Side-chain changes in a minibinder for a bacterial peptidase A2 domain-containing protein

The target, a bacterial peptidase A2 domain-containing protein or one domain of it, had the sequence: MVKPTFTFPYQFKFITDGKILNPLLYLPLKIELGWRNSWFLLDSGADTTMLPLSMAKRLGLSYDSNKKGKLLGIGDKSLDGYSGSIIIKIGQKELKVRCDFIDAEDSTLLLGRLDVFDKFNIHFDTTNKKIIFHSV

The starting minibinder, 86 residues long, had the sequence: MIKDLTLEIEVDGDRYEYVVKNGEVEERLISSDNPDIDLDGLNYQLGTDEDGEDFIQVFIGDNTFTISDDEVEADTDADYEVRRIR

Folding the sequences together gives this model.
Amino acid sequence: MVKPTFTFPYQFKFITDGKILNPLLYLPLKIELGWRNSWFLLDSGADTTMLPLSMAKRLGLSYDSNKKGKLLGIGDKSLDGYSGSIIIKIGQKELKVRCDFIDAEDSTLLLGRLDVFDKFNIHFDTTNKKIIFHSV
Amino acid sequence: MIKDLTLEIEVDGDRYEYVVKNGEVEERLISSDNPDIDLDGLNYQLGTDEDGEDFIQVFIGDNTFTISDDEVEADTDADYEVRRIR
Repeated sequence: MVKPTFTFPYQFKFITDGKILNPLLYLPLKIELGWRNSWFLLDSGADTTMLPLSMAKRLGLSYDSNKKGKLLGIGDKSLDGYSGSIIIKIGQKELKVRCDFIDAEDSTLLLGRLDVFDKFNIHFDTTNKKIIFHSV
Repeated sequence: MIKDLTLEIEVDGDRYEYVVKNGEVEERLISSDNPDIDLDGLNYQLGTDEDGEDFIQVFIGDNTFTISDDEVEADTDADYEVRRIR
């Protein structure tokens, strides 16, 4: 048996001083009626995956209204959040990923460490502009 | 990993091309009757599965097509056709 590998292209983000490589992954997200492909920012600095609460309500994603917490933002701001989980595909692999649903508008979907980074050795290949997931 | 492959994919009458050349992938819209068609969801991943089989997974919006040596798998509600132009 061979350990699966999955190779994603980097995206680009345009900033004032030029463009930078942006580690956005386009991944299937399980919803009530099938799958929805969504952009996730791969974020090794995030403990947990984070999605907007409005998205969870709109798409019927699973969260526990009794597991409310506050998440610290930049500066003195805090955001209410609820614990839950999502199912995504990385390659052909379905993953159940624990996450926080936060009360913030138009937030980027963050793909954090929990339930993801311990399943793959992740190679950020700047030369070839690829992100490569090697299954452990 | 797939190094060289050309695919034409039709989704509800809109035609797309994915060209893999030396492991680099270019995707584009070939034709559409919708002048306002949204191209934000054109993407891909390349992979090798547990059996050592190379594949490309093609994303066209919410439609996903997985193409390997002699197999096409589609996750879509749309009318579609996948044609390998090698």

The site lay mostly on target strands. The binder's fourth strand paired with the target, the backbones of its Leu46 and Thr48 hydrogen bonding to those of target Thr7 and Thr5. The target also presented the aromatic rings of Phe6, Phe8, Tyr26 and Trp39, and the polar groups of Arg36, Asn37 and Lys130. All structures and effects on binding described here were computed, not measured. Each round mutated the current lead, the best design up to that point.

Round 1 introduced L46A/F55I, and predicted affinity fell sharply. Binder Leu46 had paired with target Thr7, while binder Phe55, in the fifth strand, had rested against target Phe6 and Gln92. Losing that aromatic contact may have mattered, but the variant could not be placed reliably on the target.

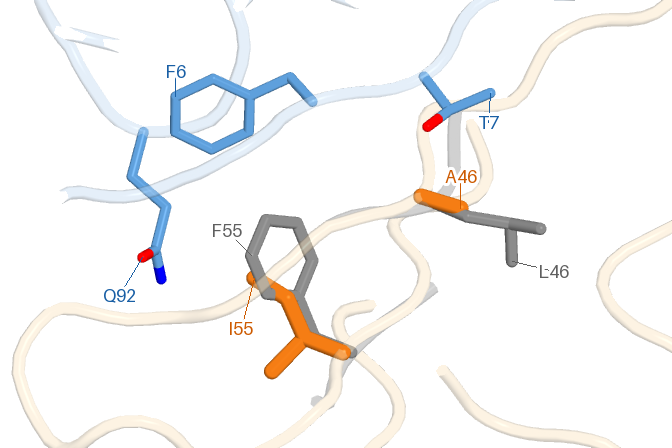
L46A/F55I beside target Phe6, Thr7 and Gln92, with old side chains in gray, new ones in orange and target residues in blue. These views use one predicted model apiece and draw its polar contacts as dashes; the text counts only contacts that most of the models share.

In round 2, L46F/F59L caused a large fall in predicted affinity. Binder Phe59, also in the fifth strand, had lain against target Tyr26 and Pro28, rings that often associate well with a flat aromatic face. Leucine offers no such face, although without a dependable model of the complex neither mutation could be singled out.

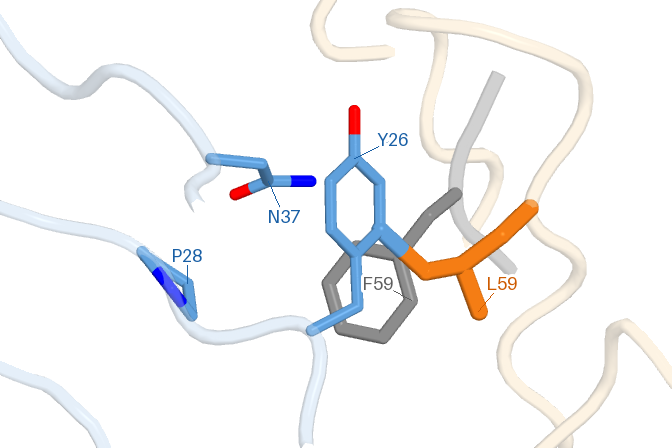
F59L with target Tyr26, Pro28 and Asn37.

Round 3 tested N43I/L46H in the fourth strand, and predicted affinity fell steeply. Binder Ile43 met target Tyr26 and Trp39 as asparagine had, and binder His46 kept the backbone pairing. Elsewhere, binder Gln45 lost its hydrogen bond to the target Gly91 backbone, while binder Asp75 gained bonds to target Trp35 and Lys89, suggesting that the binder sat differently.

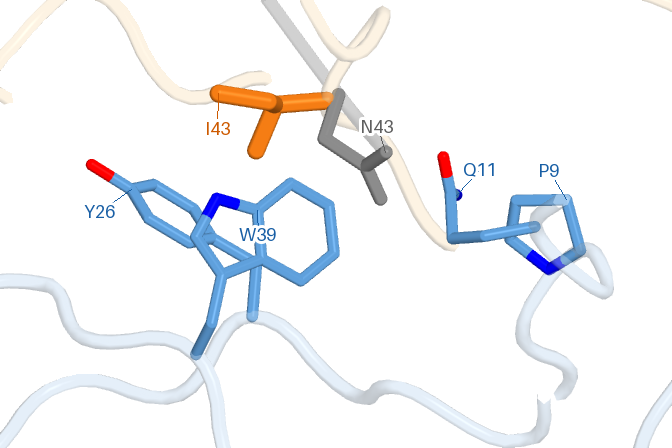
N43I among target Pro9, Gln11, Tyr26 and Trp39.

With N43E/Q45F in round 4, predicted affinity fell far below that of the current lead. Binder Gln45 had contacted target Phe8 as well as bonding to Gly91. No trustworthy arrangement emerged, so a charge beside the target's aromatic rings and excess bulk at binder position 45 were only possible causes.

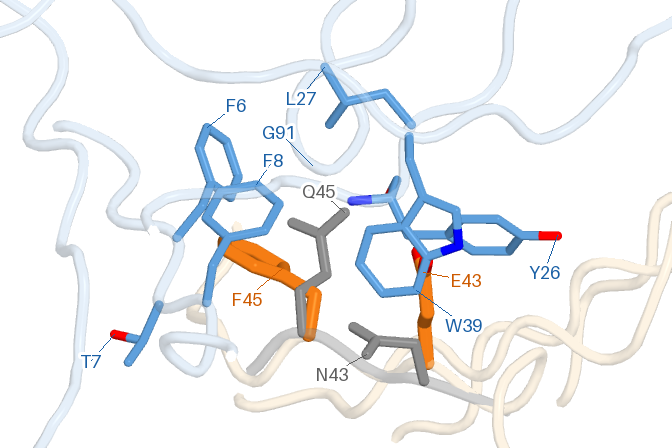
N43E/Q45F laid onto the earlier design's pose, near target Phe6, Phe8, Tyr26, Trp39 and Gly91.

The mutations of round 5, G41S/F59W, brought a large fall in predicted affinity. In a binder loop, Ser41 reached target Trp39, where glycine had only grazed Tyr26. Binder Trp59 kept target Tyr26 but exchanged Pro28 for Phe8 and Asn37. Contacts changed farther away too, including loss of the salt bridge from binder Glu24 to target Lys130, so the larger ring may have displaced the binder.

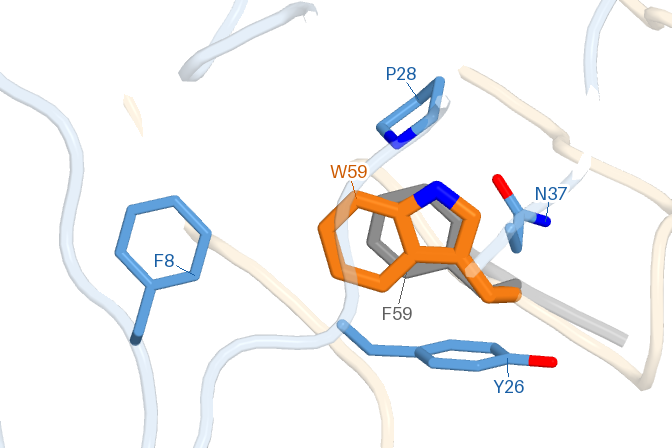
F59W with target Phe8, Tyr26, Pro28 and Asn37.

Round 6 combined L46M/D62R, and predicted affinity fell heavily. Binder Met46 preserved the strand pairing. The binder loop residue Asp62 had lain against target Arg36 and hydrogen bonded to the Asn37 backbone, whereas arginine scarcely reached Asn37. Repulsion between the two arginines was a plausible cause.

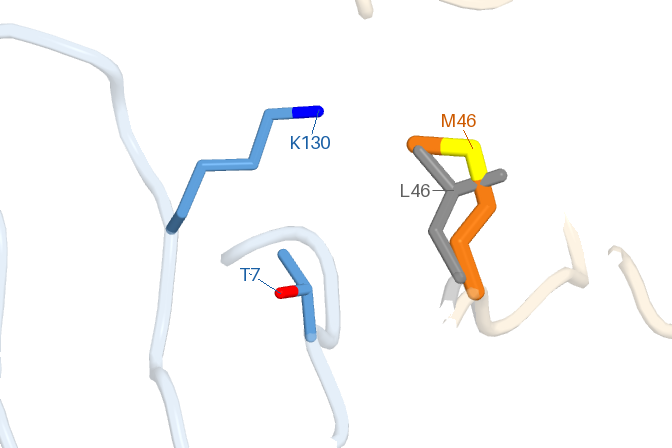
L46M beside target Thr7 and Lys130.

After I37V/Q57E in round 7, predicted affinity fell. Binder loop position 37 had no lasting target contact in either form, and position 57, in the fifth strand, only brushed target Gly91 and Gln92. Binder Gln45 now rested against target Gly91 without its hydrogen bond, perhaps disturbed by the new charge nearby.

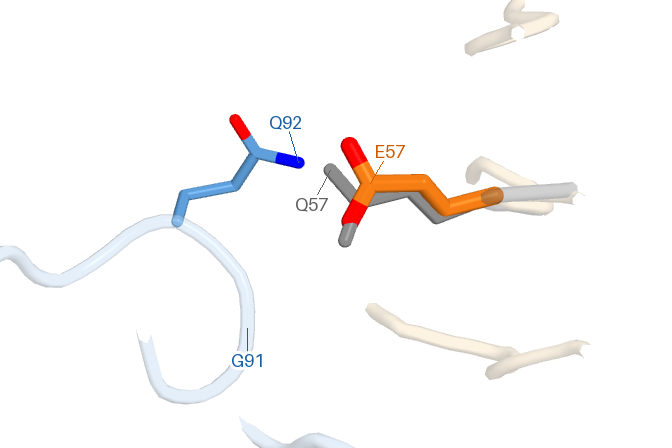
Q57E near target Gly91 and Gln92.

Round 8, E24Q/D40M, left predicted affinity essentially unchanged. Neutralizing Glu24, in the binder's third strand, removed its salt bridge to target Lys130, while binder loop position 40 stayed at the fringe of target Trp39. The salt bridge thus appeared dispensable, unless the methionine compensated for it.

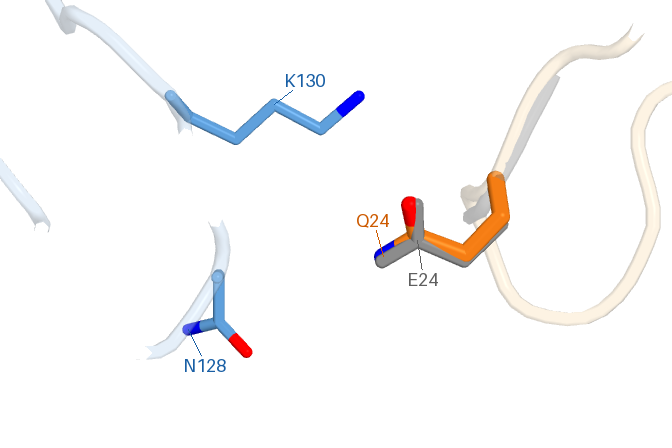
E24Q with target Asn128 and Lys130.

In round 9, N43H/E50D produced a steep fall in predicted affinity. Binder His43 still met target Tyr26 and Trp39, and the shorter Asp50, in a binder loop, held target Val2 and Pro4 but lost Met1. Hydrogen bonds from binder Gln45 to target Gly91 and from binder Gly61 to target Tyr26 disappeared. Binder Asp75 gained the same bonds as in round 3, hinting that bulk at position 43 shifted the binder. The starting design remained the current lead.

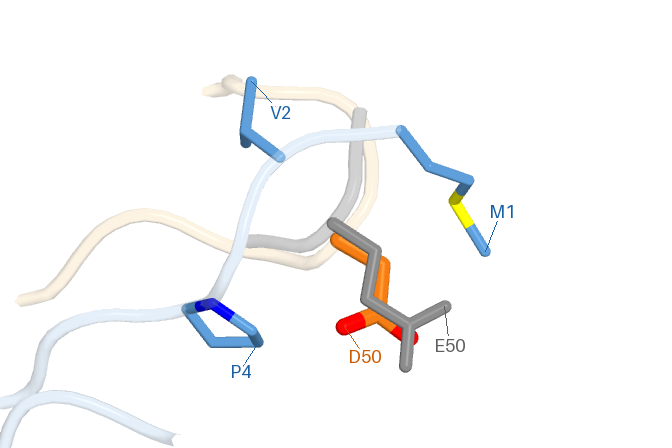
E50D alongside target Met1, Val2 and Pro4.

Round 10 introduced G41N/N43S, and predicted affinity rose. Binder Asn41 lay against target Tyr26 and hydrogen bonded to Trp39, while the smaller binder Ser43 retained contact with Tyr26. Serine may have made room for the neighbouring loop to engage both rings, although the two contributions were not separated. This variant became the current lead.

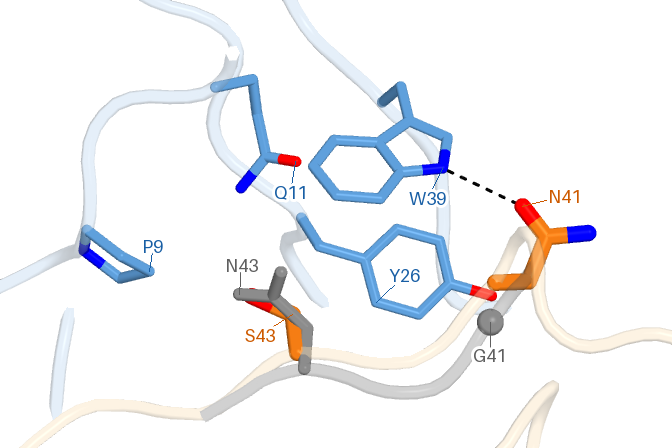
G41N/N43S among target Pro9, Gln11, Tyr26 and Trp39.

When E50N/F55M was added in round 11, predicted affinity fell sharply. In the current lead, binder Glu50 contacted target Pro4, and binder Phe55 contacted target Phe6 and Gln92. As in round 1, replacing this phenylalanine coincided with the loss of any reliable binding geometry, consistent with a need for its ring.

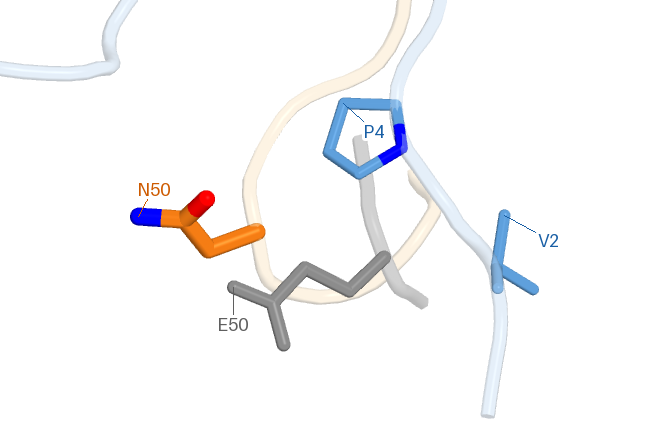
E50N near target Val2 and Pro4.

Round 12 placed Y44M/G47M in the fourth strand, and the fall in predicted affinity was large. Binder Tyr44 had covered target Pro9 and hydrogen bonded to Lys130, while binder Gly47 had lightly touched target Thr5 and Phe6. A long side chain in place of glycine might have crowded the paired strands, but the modelled complex was too uncertain to show this.

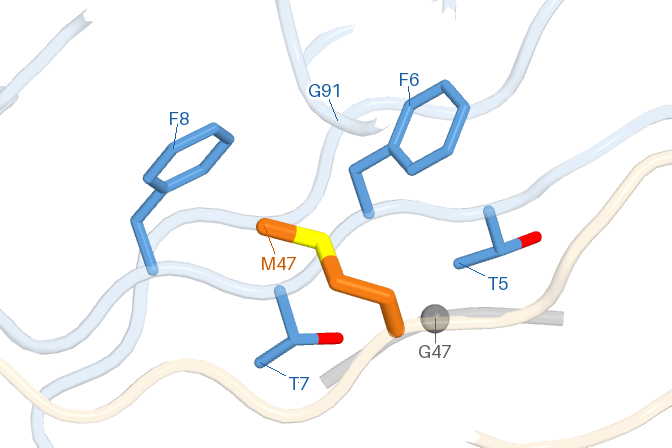
G47M with target Thr5, Phe6, Thr7, Phe8 and Gly91.

With M1L/E50D in round 13, predicted affinity fell. Binder Met1 had rested on target Thr5, whereas leucine only skimmed target Thr7. Binder Asp50 barely reached target Val2 and Pro4. Both loop side chains had become shorter, and either loosened contact could have accounted for the result.

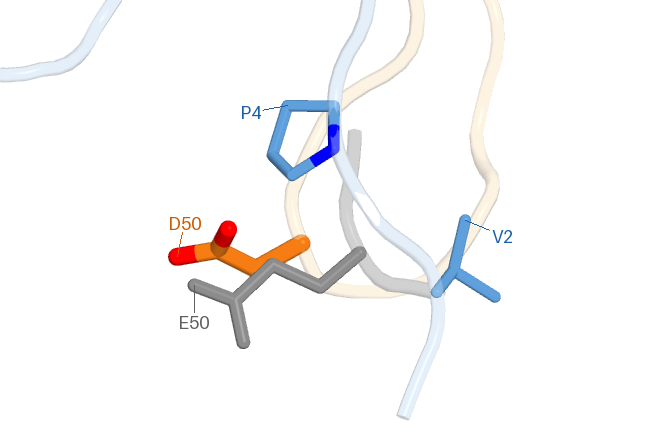
E50D beside target Val2 and Pro4.

Round 14 tested Y44W/Q45L in the fourth strand, and predicted affinity rose. Binder Trp44 kept target Pro9 and lay against Lys130 in place of the earlier hydrogen bond. Binder Leu45 contacted target Phe6, Phe8 and Gly91, a largely nonpolar patch that probably suited leucine better than glutamine. The target Gly91 backbone still had a hydrogen bond partner, now binder Gln57. Both mutations were carried into the current lead.

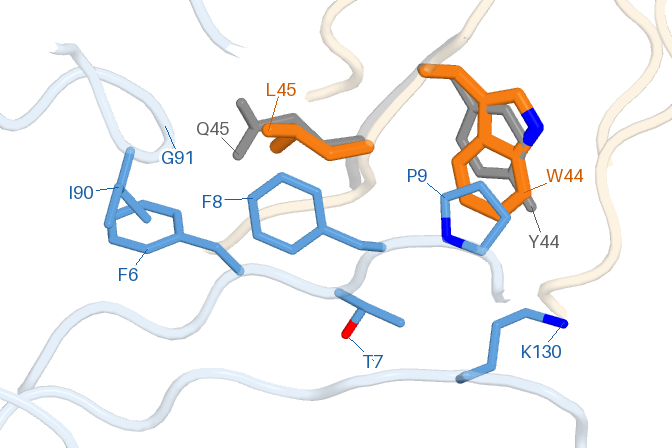
Y44W/Q45L with target Phe6, Phe8, Pro9, Gly91 and Lys130.

In round 15, N41G/G61D made no appreciable difference to predicted affinity. Restoring binder Gly41 removed the side-chain bond to target Trp39, but the backbone of binder Asp40 supplied another. Binder Asp61, in a loop, kept the backbone bonds to target Tyr26 and Asn37. Binder Asn41 therefore seemed replaceable, which pointed tentatively to Ser43 for the gain in round 10.

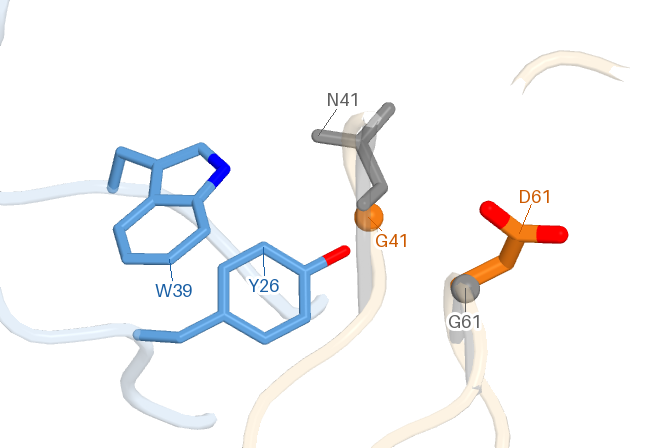
N41G/G61D near target Tyr26 and Trp39.

Round 16 brought E24Y/E73T, and predicted affinity held roughly steady. Binder Tyr24 traded the salt bridge for contact with target Pro9, Lys129 and Lys130, while binder Trp44 lost its contact with that last lysine, so gains and losses may have cancelled. Position 73, in the binder's seventh strand, made no persistent target contact in either form.

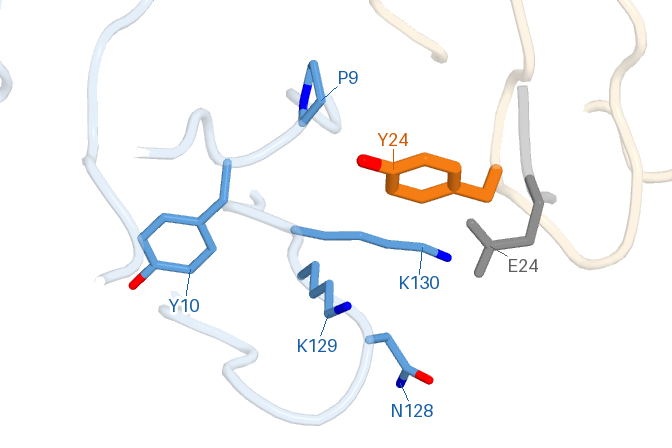
E24Y among target Pro9, Tyr10, Asn128, Lys129 and Lys130.

After W44Y/L46Q in round 17, predicted affinity was about the same. Binder Tyr44 still covered target Pro9, and binder Gln46 maintained the backbone pairing with target Thr7. Tryptophan thus appeared unnecessary, making binder Leu45 the likelier source of the gain in round 14, although the accompanying mutation prevented a clean test.

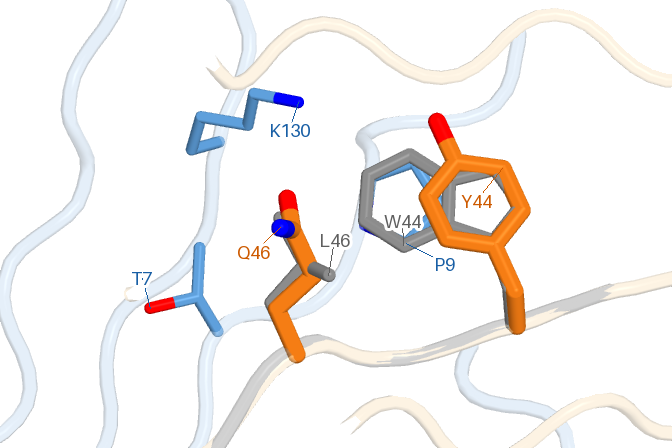
W44Y/L46Q beside target Thr7, Pro9 and Lys130.

Round 18 introduced the loop mutations D40R/D62N, with little change in predicted affinity. Binder Arg40 remained marginal to target Trp39. Binder Asn62 gave up the current lead's salt bridge to target Arg36, yet stayed against that residue and kept its bond to the Asn37 backbone. Binder Gln57 also lost its bond to target Gly91. Together with round 6, this suggested that fit and hydrogen bonding mattered more than negative charge at binder position 62.

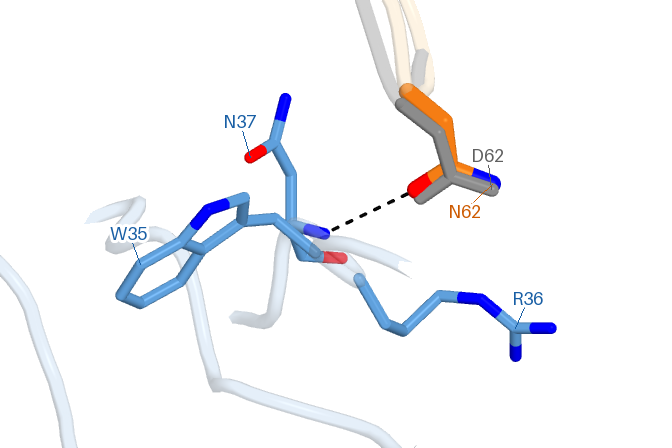
D62N with target Trp35, Arg36 and Asn37.

The best design was that of round 14, which carried G41N/N43S/Y44W/Q45L. Its interface was modelled with confidence, and its predicted affinity was far above that of the start. Its sequence was: MIKDLTLEIEVDGDRYEYVVKNGEVEERLISSDNPDIDLDNLSWLLGTDEDGEDFIQVFIGDNTFTISDDEVEADTDADYEVRRIR

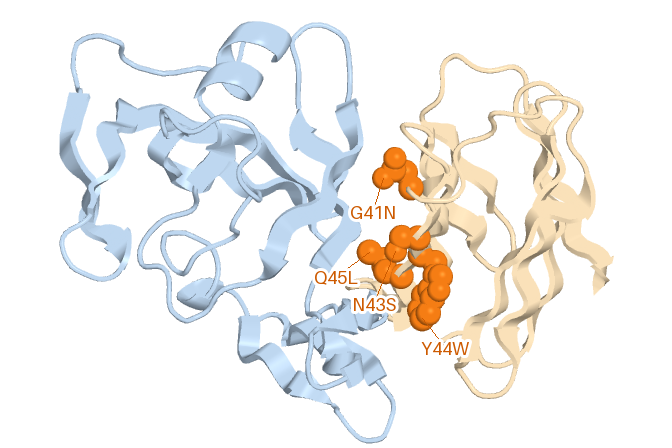
The whole final complex, with the target in pale blue, the binder in pale orange and side chains that differ from the start as orange spheres.

Overall, the predictions favored a binder strand paired with target Thr5 and Thr7 through the backbones of binder positions 48 and 46. Along that strand they favored a small serine at 43 beside target Tyr26 and Trp39, tyrosine or tryptophan at 44 over target Pro9, and leucine at 45 against target Phe6 and Phe8. Phenylalanines at binder positions 55 and 59 completed the nonpolar surface, the first meeting target Phe6 and the second target Tyr26 and Pro28. At the edges, the preferred design had glutamate at 50 reaching the target's N-terminus, and hydrogen bonds to target Asn37 from the binder's backbone at 61, its Thr64 and a short polar residue at 62. The salt bridges from binder positions 24 and 62 appeared optional.

The predictions disfavored variants with a bulkier residue at binder position 43, a replacement for either phenylalanine, a shorter side chain at 50, glutamate at 57, arginine at 62, or methionines at 44 and 47. Because every mutation was tested with a partner, these preferences remained inferences about individual positions.